User: A loop phenylalanine sits among the charged residues of this site on the toxin component of a toxin-antitoxin system. How does the antibody Fv below meet it?

Target: MDVSEALARLKFLMSHGQFQIVQRRSRMAMPVPVSLAKELVRQLTIKDFVKRERNRNNPLQFVWIFKTTDGQTYYIKFLFTEDYKKVIFISFHVDY

Starting Fv: VH: QVQLVQSGAEVKKPGASVKVSCKASGYTFLKVAINWMRQAPGQGLEWMGLIYPNSGKTKYADKFQGRVTFTLDTSISTAYMELSRLRSDDTAVYYCARDEDGVPFFAYWGQGTLVTVSS VL: DVVMTQSPLSLPVTLGQPASISCRSSQSLLAYKGNNLLHWYLQKPGQSPQLLIYKASTRASGVPDRFSGSGSGTDFTLKISRVEAEDVGVYYCMQELKSPYTFGQGTKLEIK

Predicted complex (target, then binder):
Amino acid sequence: MDVSEALARLKFLMSHGQFQIVQRRSRMAMPVPVSLAKELVRQLTIKDFVKRERNRNNPLQFVWIFKTTDGQTYYIKFLFTEDYKKVIFISFHVDY
Amino acid sequence: QVQLVQSGAEVKKPGASVKVSCKASGYTFLKVAINWMRQAPGQGLEWMGLIYPNSGKTKYADKFQGRVTFTLDTSISTAYMELSRLRSDDTAVYYCARDEDGVPFFAYWGQGTLVTVSS
Amino acid sequence: DVVMTQSPLSLPVTLGQPASISCRSSQSLLAYKGNNLLHWYLQKPGQSPQLLIYKASTRASGVPDRFSGSGSGTDFTLKISRVEAEDVGVYYCMQELKSPYTFGQGTKLEIK
Repeated sequence: MDVSEALARLKFLMSHGQFQIVQRRSRMAMPVPVSLAKELVRQLTIKDFVKRERNRNNPLQFVWIFKTTDGQTYYIKFLFTEDYKKVIFISFHVDY
Repeated sequence: QVQLVQSGAEVKKPGASVKVSCKASGYTFLKVAINWMRQAPGQGLEWMGLIYPNSGKTKYADKFQGRVTFTLDTSISTAYMELSRLRSDDTAVYYCARDEDGVPFFAYWGQGTLVTVSS
Repeated sequence: DVVMTQSPLSLPVTLGQPASISCRSSQSLLAYKGNNLLHWYLQKPGQSPQLLIYKASTRASGVPDRFSGSGSGTDFTLKISRVEAEDVGVYYCMQELKSPYTFGQGTKLEIK
């Protein structure tokens, strides 16, 4: 899956409700609201692409990293399920 | 030391098939996609597609869809490219190359395999 | 498909003189914080292509500092500050944005 395909798939799945945002126990800040997450994903372009890397827990799977600015800079890290029918956000937070 | 070693040159008649091997060493074969390119004599480089050794999933450029097949033998860390229904304009040097950490900027290439298609 | 256009296609150069190769893409290759999804290769006579520059401006390991890459978005340049005999070959740009991954037509650098 190339960057252009990953971005298009992300937007498609997000707009069709096929996503999950994972909460990390160590974070004290309020999570990004789903409505804001949808808006931030909608505005993503190739200019926001940081890198892809292998998932440490499953090195056969790629993790995608984007950053976008809307007043604040947001760090967005996600993977697709094996069938590419759902996106899982591993990280979705303000990037300090 | 990362190496990609390809099979030797081949001469084929139109309508035949060719199978080129690419043996990998010096890295974890399952972790890195193998890409295939070709270069006709005096021409530029053309990407044919890729295979992910971990899943066996392939992506073919539309131009080659239906004529090219990528396969693996993971027990010997080897990738294969088979091109069928050969035509004279398939005469080219065929290359395998690997990704770098999942980024396709191809730092490591095989030595190339000349395939000549003539009647 | 993303179309990659190189100029010139033939580049005769006198030893020790600078050389410059242009590459243009049909779509923006600009990613986050100035990273561009554009790579340069040199294919020396009788050899496989070798990576020279990745992400438009980062030299690959072992590439002399007389090679430099610049540009952003749709317009990219490879420069050689002083051409040496070992620099002879065909130079290709390649885009990483979208498969099929596409190369420029190539620029053949020759010593006059």

Expert: The light chain (LC) surrounds that residue, target Phe49, and reaches target Asp2 and Arg52. The heavy chain (HC) shares the latter two and extends to target Arg54, Leu60 and Phe62. Every structure and binding outcome here is computed rather than measured. Numbering is sequential along each chain, not by an antibody scheme, and the parent is the best design so far.

User: Do HC p.Val32Tyr and p.Asn54Leu do anything to binding?

Expert: Yes, they are predicted to strengthen it, and this variant becomes the parent. In CDR-H2, Leu54 gives up asparagine's hydrogen bond to the target Leu60 backbone but rests against both Pro59 and Leu60, a nonpolar patch that plausibly suits it. In CDR-H1, Val32 grazes target Arg54, while Tyr32 has no lasting contact. Neither substitution can be credited alone.

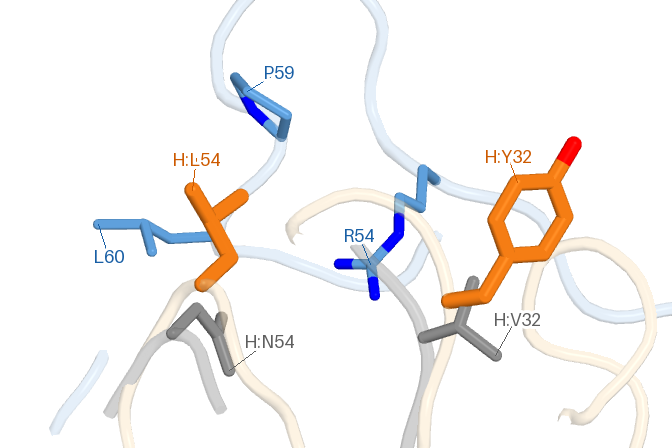
HC p.Val32Tyr and p.Asn54Leu near target Arg54, Pro59 and Leu60, with old side chains gray, new ones orange and target residues blue. The close-ups each come from a single predicted structure, whose polar contacts are dashed; the discussion ignores those that don't recur across predictions.

User: How's binding affected by LC p.Leu30Tyr and p.Ala31Glu?

Expert: Very negatively, in the prediction. In the parent's CDR-L1, Leu30 lies against target Lys47 and Ala31 against Phe49. The variant cannot be placed reliably, so crowding or an unwelcome charge beside the phenyl ring is only a possible cause.

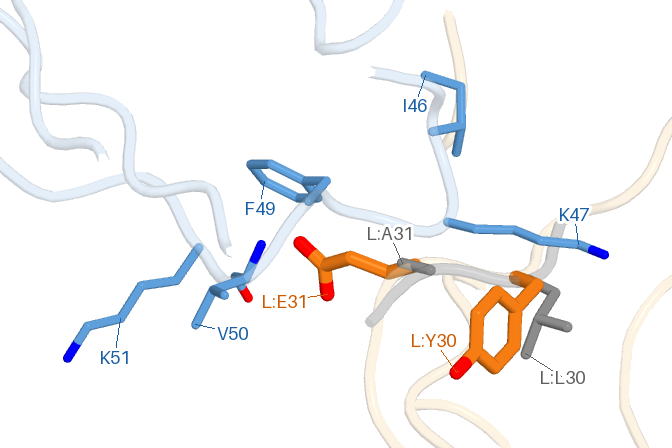
LC p.Leu30Tyr and p.Ala31Glu overlaid on the parent's pose, near target Lys47 and Phe49.

User: Comment on whether LC p.Tyr32Val with p.Leu97Tyr favours or disfavours binding.

Expert: The pair strongly disfavours predicted binding, leaving no dependable pose. In CDR-L1, the parent's Tyr32 makes backbone-to-backbone hydrogen bonds with target Lys47 and Phe49 and lies against Asp48, Val50 and Lys67. Leu97 in CDR-L3 meets target Ile46. Either change in size could disturb the fit.

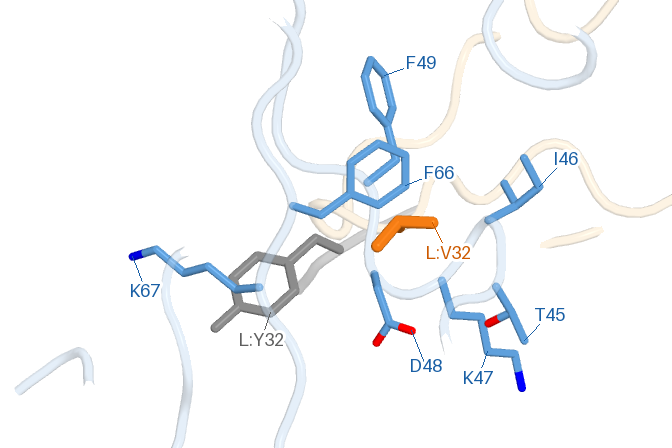
LC p.Tyr32Val overlaid on the parent's pose, near target Lys47, Asp48 and Phe49.

User: Assume HC p.Gly102Arg and LC p.Ser99Arg are introduced. Is binding predicted to drop?

Expert: Yes, sharply, and the variant's placement is uncertain. Gly102 in CDR-H3 skims target Arg52 and Phe62, while Ser99 in CDR-L3 hydrogen-bonds to target Asp2. Arginines may be too bulky here, and one may be repelled by target Arg52.

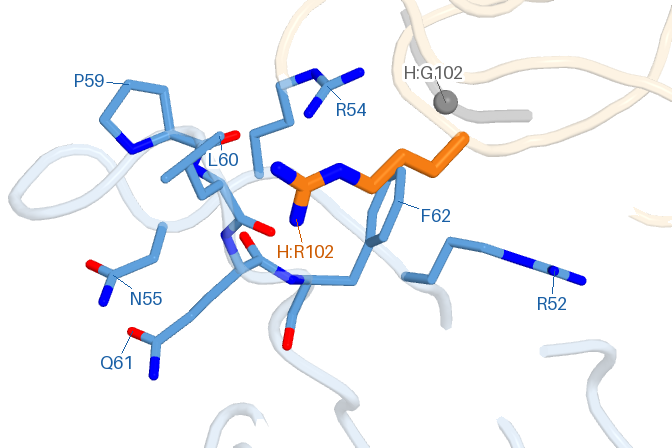
HC p.Gly102Arg overlaid on the parent's pose, near target Arg52, Arg54 and Phe62.

User: Do HC p.Leu54Phe and p.Ser55Phe change binding at all?

Expert: Yes, they are predicted to weaken it greatly. In CDR-H2, Leu54 covers target Pro59 and Leu60, and Ser55 brushes Leu60. No trustworthy pose emerges with adjacent phenylalanines, perhaps because the patch lacks room for them.

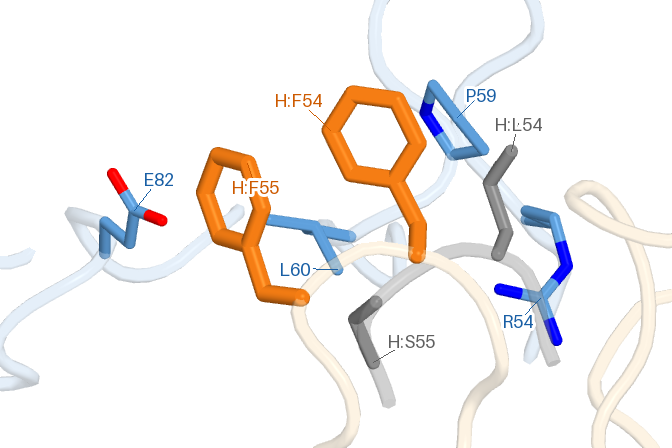
HC p.Leu54Phe and p.Ser55Phe near target Arg54, Pro59 and Leu60.

User: How's binding affected by LC p.Leu97Tyr alone?

Expert: Very negatively, as modelled. This substitution is enough to leave the complex without a reliable pose. Leucine fits against Ile46 in a target helix, where a longer, rigid ring probably fits poorly.

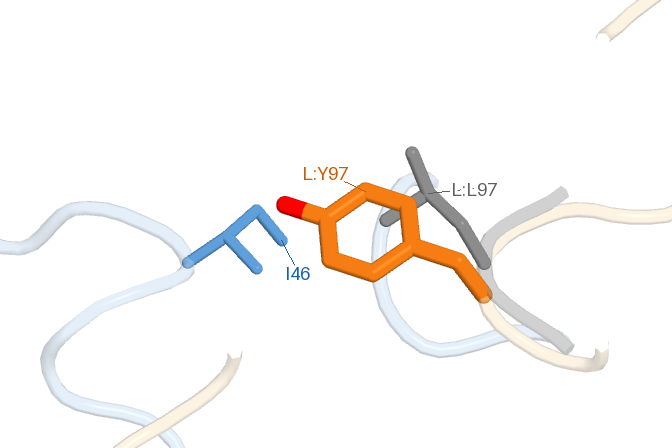
LC p.Leu97Tyr overlaid on the parent's pose, beside target Ile46.

User: Do HC p.Tyr52Val and LC p.Ala31Tyr favour or disfavour binding?

Expert: They are predicted to disfavour it heavily. The first removes the CDR-H2 ring that meets target Phe62, and the second puts a large ring where a methyl group meets target Phe49. The new arrangement is uncertain, and either could be responsible.

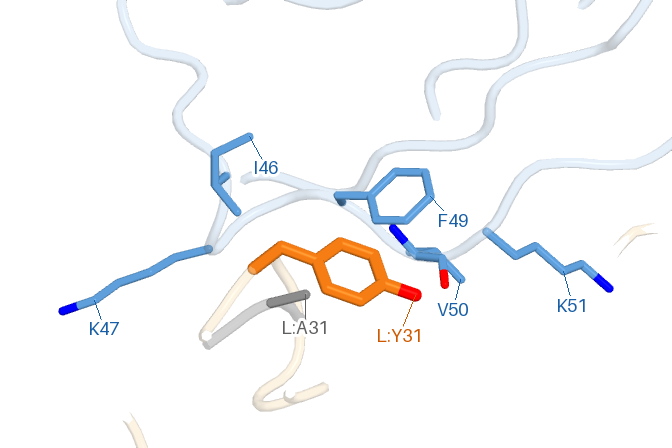
LC p.Ala31Tyr overlaid on the parent's pose, near target Phe49 and Val50.

User: Suppose LC p.Tyr101Asn is introduced. Is binding predicted to drop?

Expert: Yes, steeply. In CDR-L3, Tyr101 leans on target Asp2. The variant has no convincing pose, but asparagine, although polar, may be too short to replace the ring's contact.

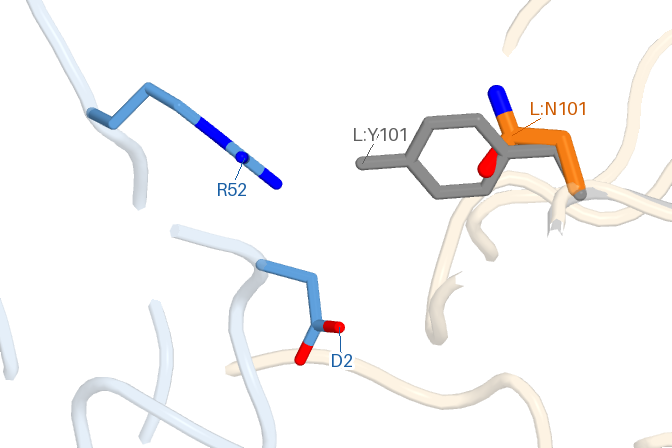
LC p.Tyr101Asn overlaid on the parent's pose, near target Asp2 and Arg52.

User: Does LC p.Tyr32Ala do anything to binding?

Expert: Yes, predicted binding is much weaker, with no settled pose. Alanine could in principle keep the backbone bonds to target Lys47 and Phe49, which suggests that tyrosine's side-chain packing around target Asp48, Val50 and Lys67 matters too.

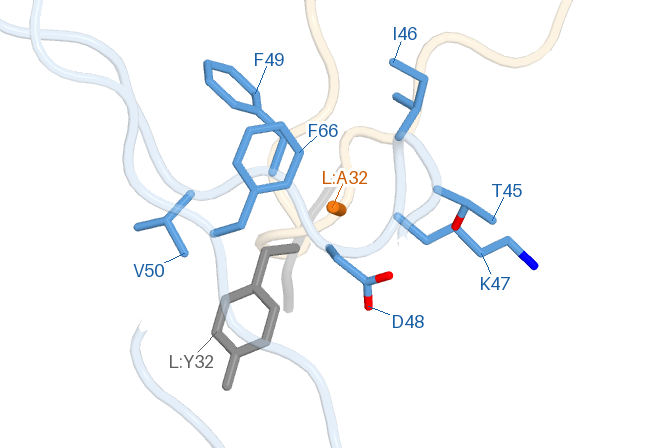
LC p.Tyr32Ala overlaid on the parent's pose, near target Asp48, Phe49 and Val50.

User: How's binding affected by LC p.Leu30Gln?

Expert: Positively, by the prediction, so Gln30 joins the parent. Leucine presses against target Lys47, whereas glutamine only grazes Ile46 and Lys47. Those lighter contacts don't explain the gain, though a polar amide may suit the lysine's surroundings better.

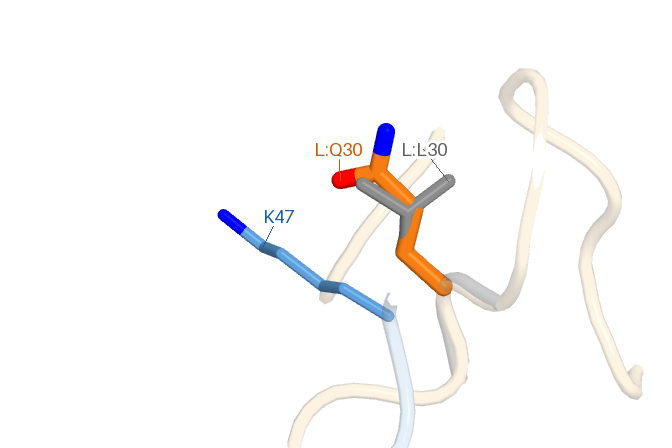
LC p.Leu30Gln beside target Lys47.

User: Comment on whether HC p.Tyr52Leu with LC p.Tyr32Phe favours or disfavours binding.

Expert: It strongly disfavours modelled binding. LC Phe32 keeps tyrosine's backbone bonds and packing, but HC Leu52 loses target Phe62 and finds no stable partner. That points toward the HC substitution, although a cost from the missing LC hydroxyl cannot be excluded.

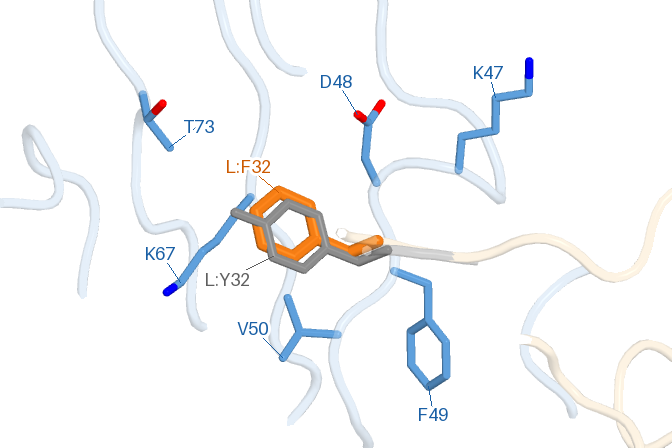
LC p.Tyr32Phe among target Lys47, Asp48, Phe49, Val50 and Lys67.

User: Assume HC p.Ser55Leu and LC p.Asn35Met are introduced. Is binding predicted to drop?

Expert: Yes, it is predicted to drop. HC Leu55 loses serine's faint contact with target Leu60. In CDR-L1, Met35 settles against target Phe49, whereas asparagine only brushes Val50. The added packing brings no net benefit, and the contacts leave the cause unclear.

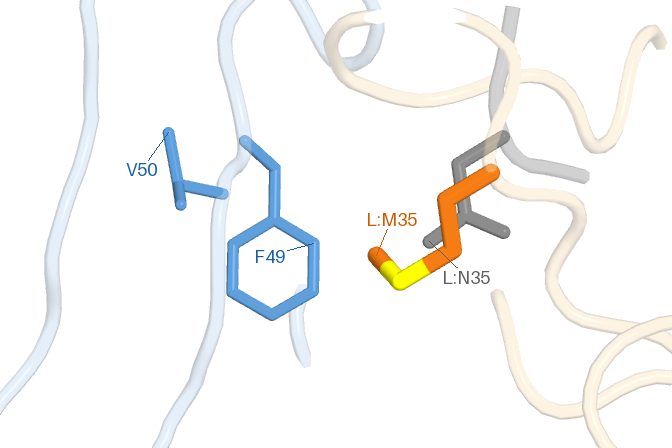
LC p.Asn35Met beside target Phe49 and Val50.

User: Do LC p.Tyr32Arg and p.Leu97Tyr alter binding at all?

Expert: Yes, computed binding weakens greatly, and no pose is reliable. The parent's LC Tyr32 holds the stretch around target Phe49, while LC Leu97 meets target Ile46 and shares a backbone hydrogen bond with Ser4. Since p.Leu97Tyr is very costly alone, this says little about arginine.

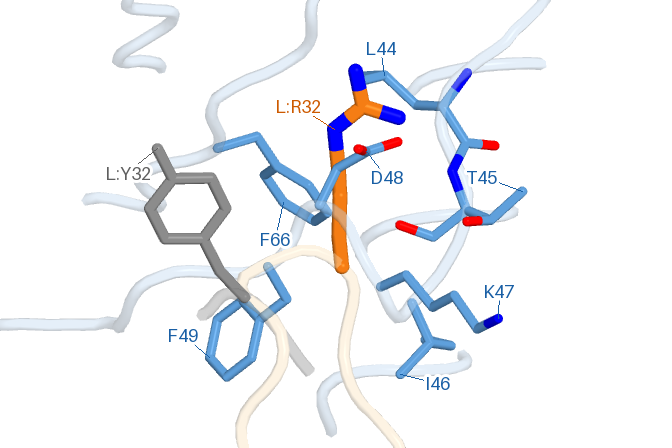
LC p.Tyr32Arg overlaid on the parent's pose, near target Lys47, Asp48 and Phe49.

User: How's binding affected by HC p.Lys31Leu and p.Leu54Asn?

Expert: Positively, as predicted, and both enter the parent. In CDR-H1, Leu31 keeps the backbone bond to target Arg54 and adds packing against Pro59 and Leu60. The restored HC Asn54 touches Leu60 but not Pro59. A leucine thus still covers this patch, and removing a positive charge near Arg54 may help, though neither substitution is isolated.

Elsewhere, HC Tyr52 trades target Phe62 for a hydrogen bond to the Met1 backbone, and LC Tyr101 gains one to target Asp2. At target Ser4, LC Lys98 loses contact, and LC Leu97 still hydrogen-bonds, though no longer backbone to backbone.

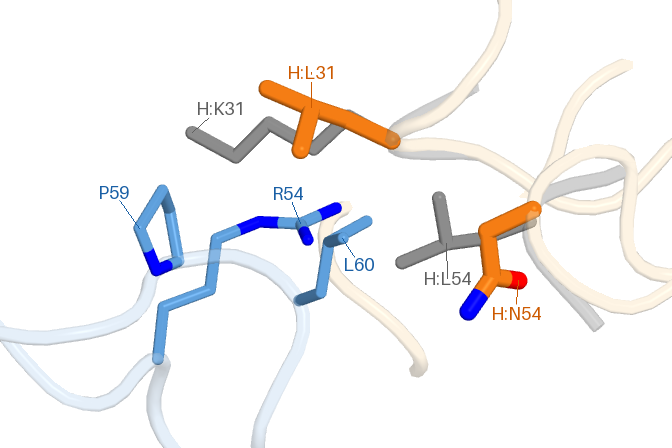
HC p.Lys31Leu and p.Leu54Asn near target Arg54, Pro59 and Leu60, with the old binder overlaid on the new pose.

User: Does LC p.Tyr32Asp favour or disfavour binding?

Expert: It is expected to disfavour it strongly, and the variant cannot be placed with confidence. Aspartate probably cannot match tyrosine's reach across target Asp48, Val50 and Lys67, and Asp48 may repel it.

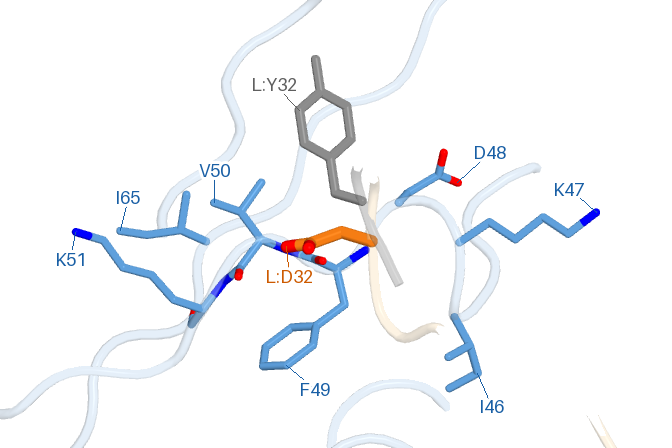
LC p.Tyr32Asp overlaid on the parent's pose, near target Lys47, Asp48 and Val50.

User: Suppose HC p.Val103Ile and LC p.Tyr32Leu are introduced. Is binding predicted to drop?

Expert: Yes, it is predicted to fall. In CDR-H3, Ile103 rests against target Arg52, which valine only skims. LC Leu32 keeps tyrosine's backbone bonds and packing partners, and also lies against target Lys47 and Phe49. These contacts don't account for the decline.

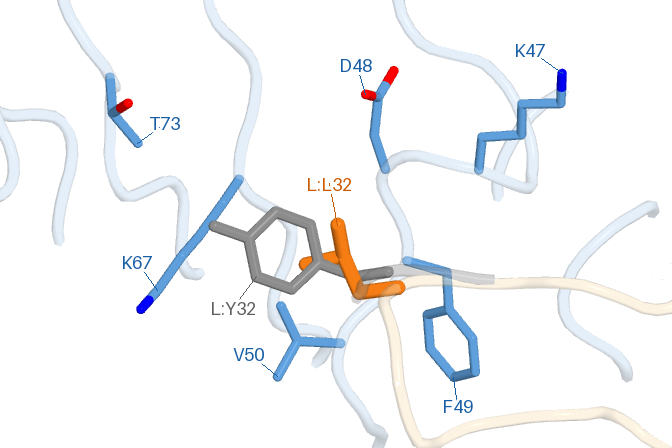
LC p.Tyr32Leu among target Lys47, Asp48, Phe49, Val50 and Lys67.

User: Which design ranks best overall?

Expert: The one carrying HC p.Lys31Leu, HC p.Val32Tyr and LC p.Leu30Gln, with HC Asn54 as at the start. Its predicted binding is far better than the starting design's, and its modelled interface is moderately confident.

Its sequence: VH: QVQLVQSGAEVKKPGASVKVSCKASGYTFLLYAINWMRQAPGQGLEWMGLIYPNSGKTKYADKFQGRVTFTLDTSISTAYMELSRLRSDDTAVYYCARDEDGVPFFAYWGQGTLVTVSS VL: DVVMTQSPLSLPVTLGQPASISCRSSQSLQAYKGNNLLHWYLQKPGQSPQLLIYKASTRASGVPDRFSGSGSGTDFTLKISRVEAEDVGVYYCMQELKSPYTFGQGTKLEIK

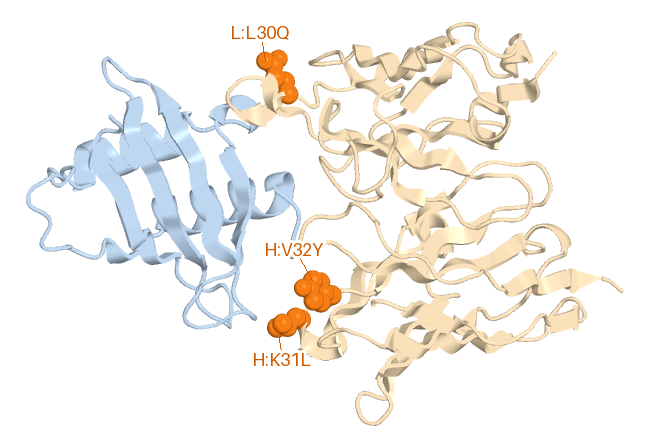
The whole final complex, with the target pale blue, the binder pale orange and side chains that differ from the start as orange spheres.

User: What does this target want from a binder?

Expert: Around target Phe49, the predictions favour LC Tyr32 for backbone bonding and broad packing, flanked by small LC Ala31 and nonpolar LC Leu37, with polar LC Gln30 at the edge. They favour aliphatic LC Leu97 against target Ile46, and a leucine over target Pro59 and Leu60, supplied by HC Leu31 in the best design. Tyrosine remains preferred at HC 52, though the evidence comes from paired substitutions.

The charged residues have matching partners in the model. Target Asp2 hydrogen-bonds with LC Ser99 and Tyr101 and, like target Glu5, forms a salt bridge with HC Lys59. Target Arg52 pairs with LC Glu96 and the HC Gly102 backbone, and target Arg54 with HC Asp101. No variant tests those salt bridges directly.

The predictions argue most clearly against alanine or aspartate at LC 32, tyrosine at LC 97 and asparagine at LC 101. Paired substitutions also caution against enlarging LC Ala31, LC Ser99, HC Ser55 or HC Gly102, and against assuming that extra contact means better predicted binding.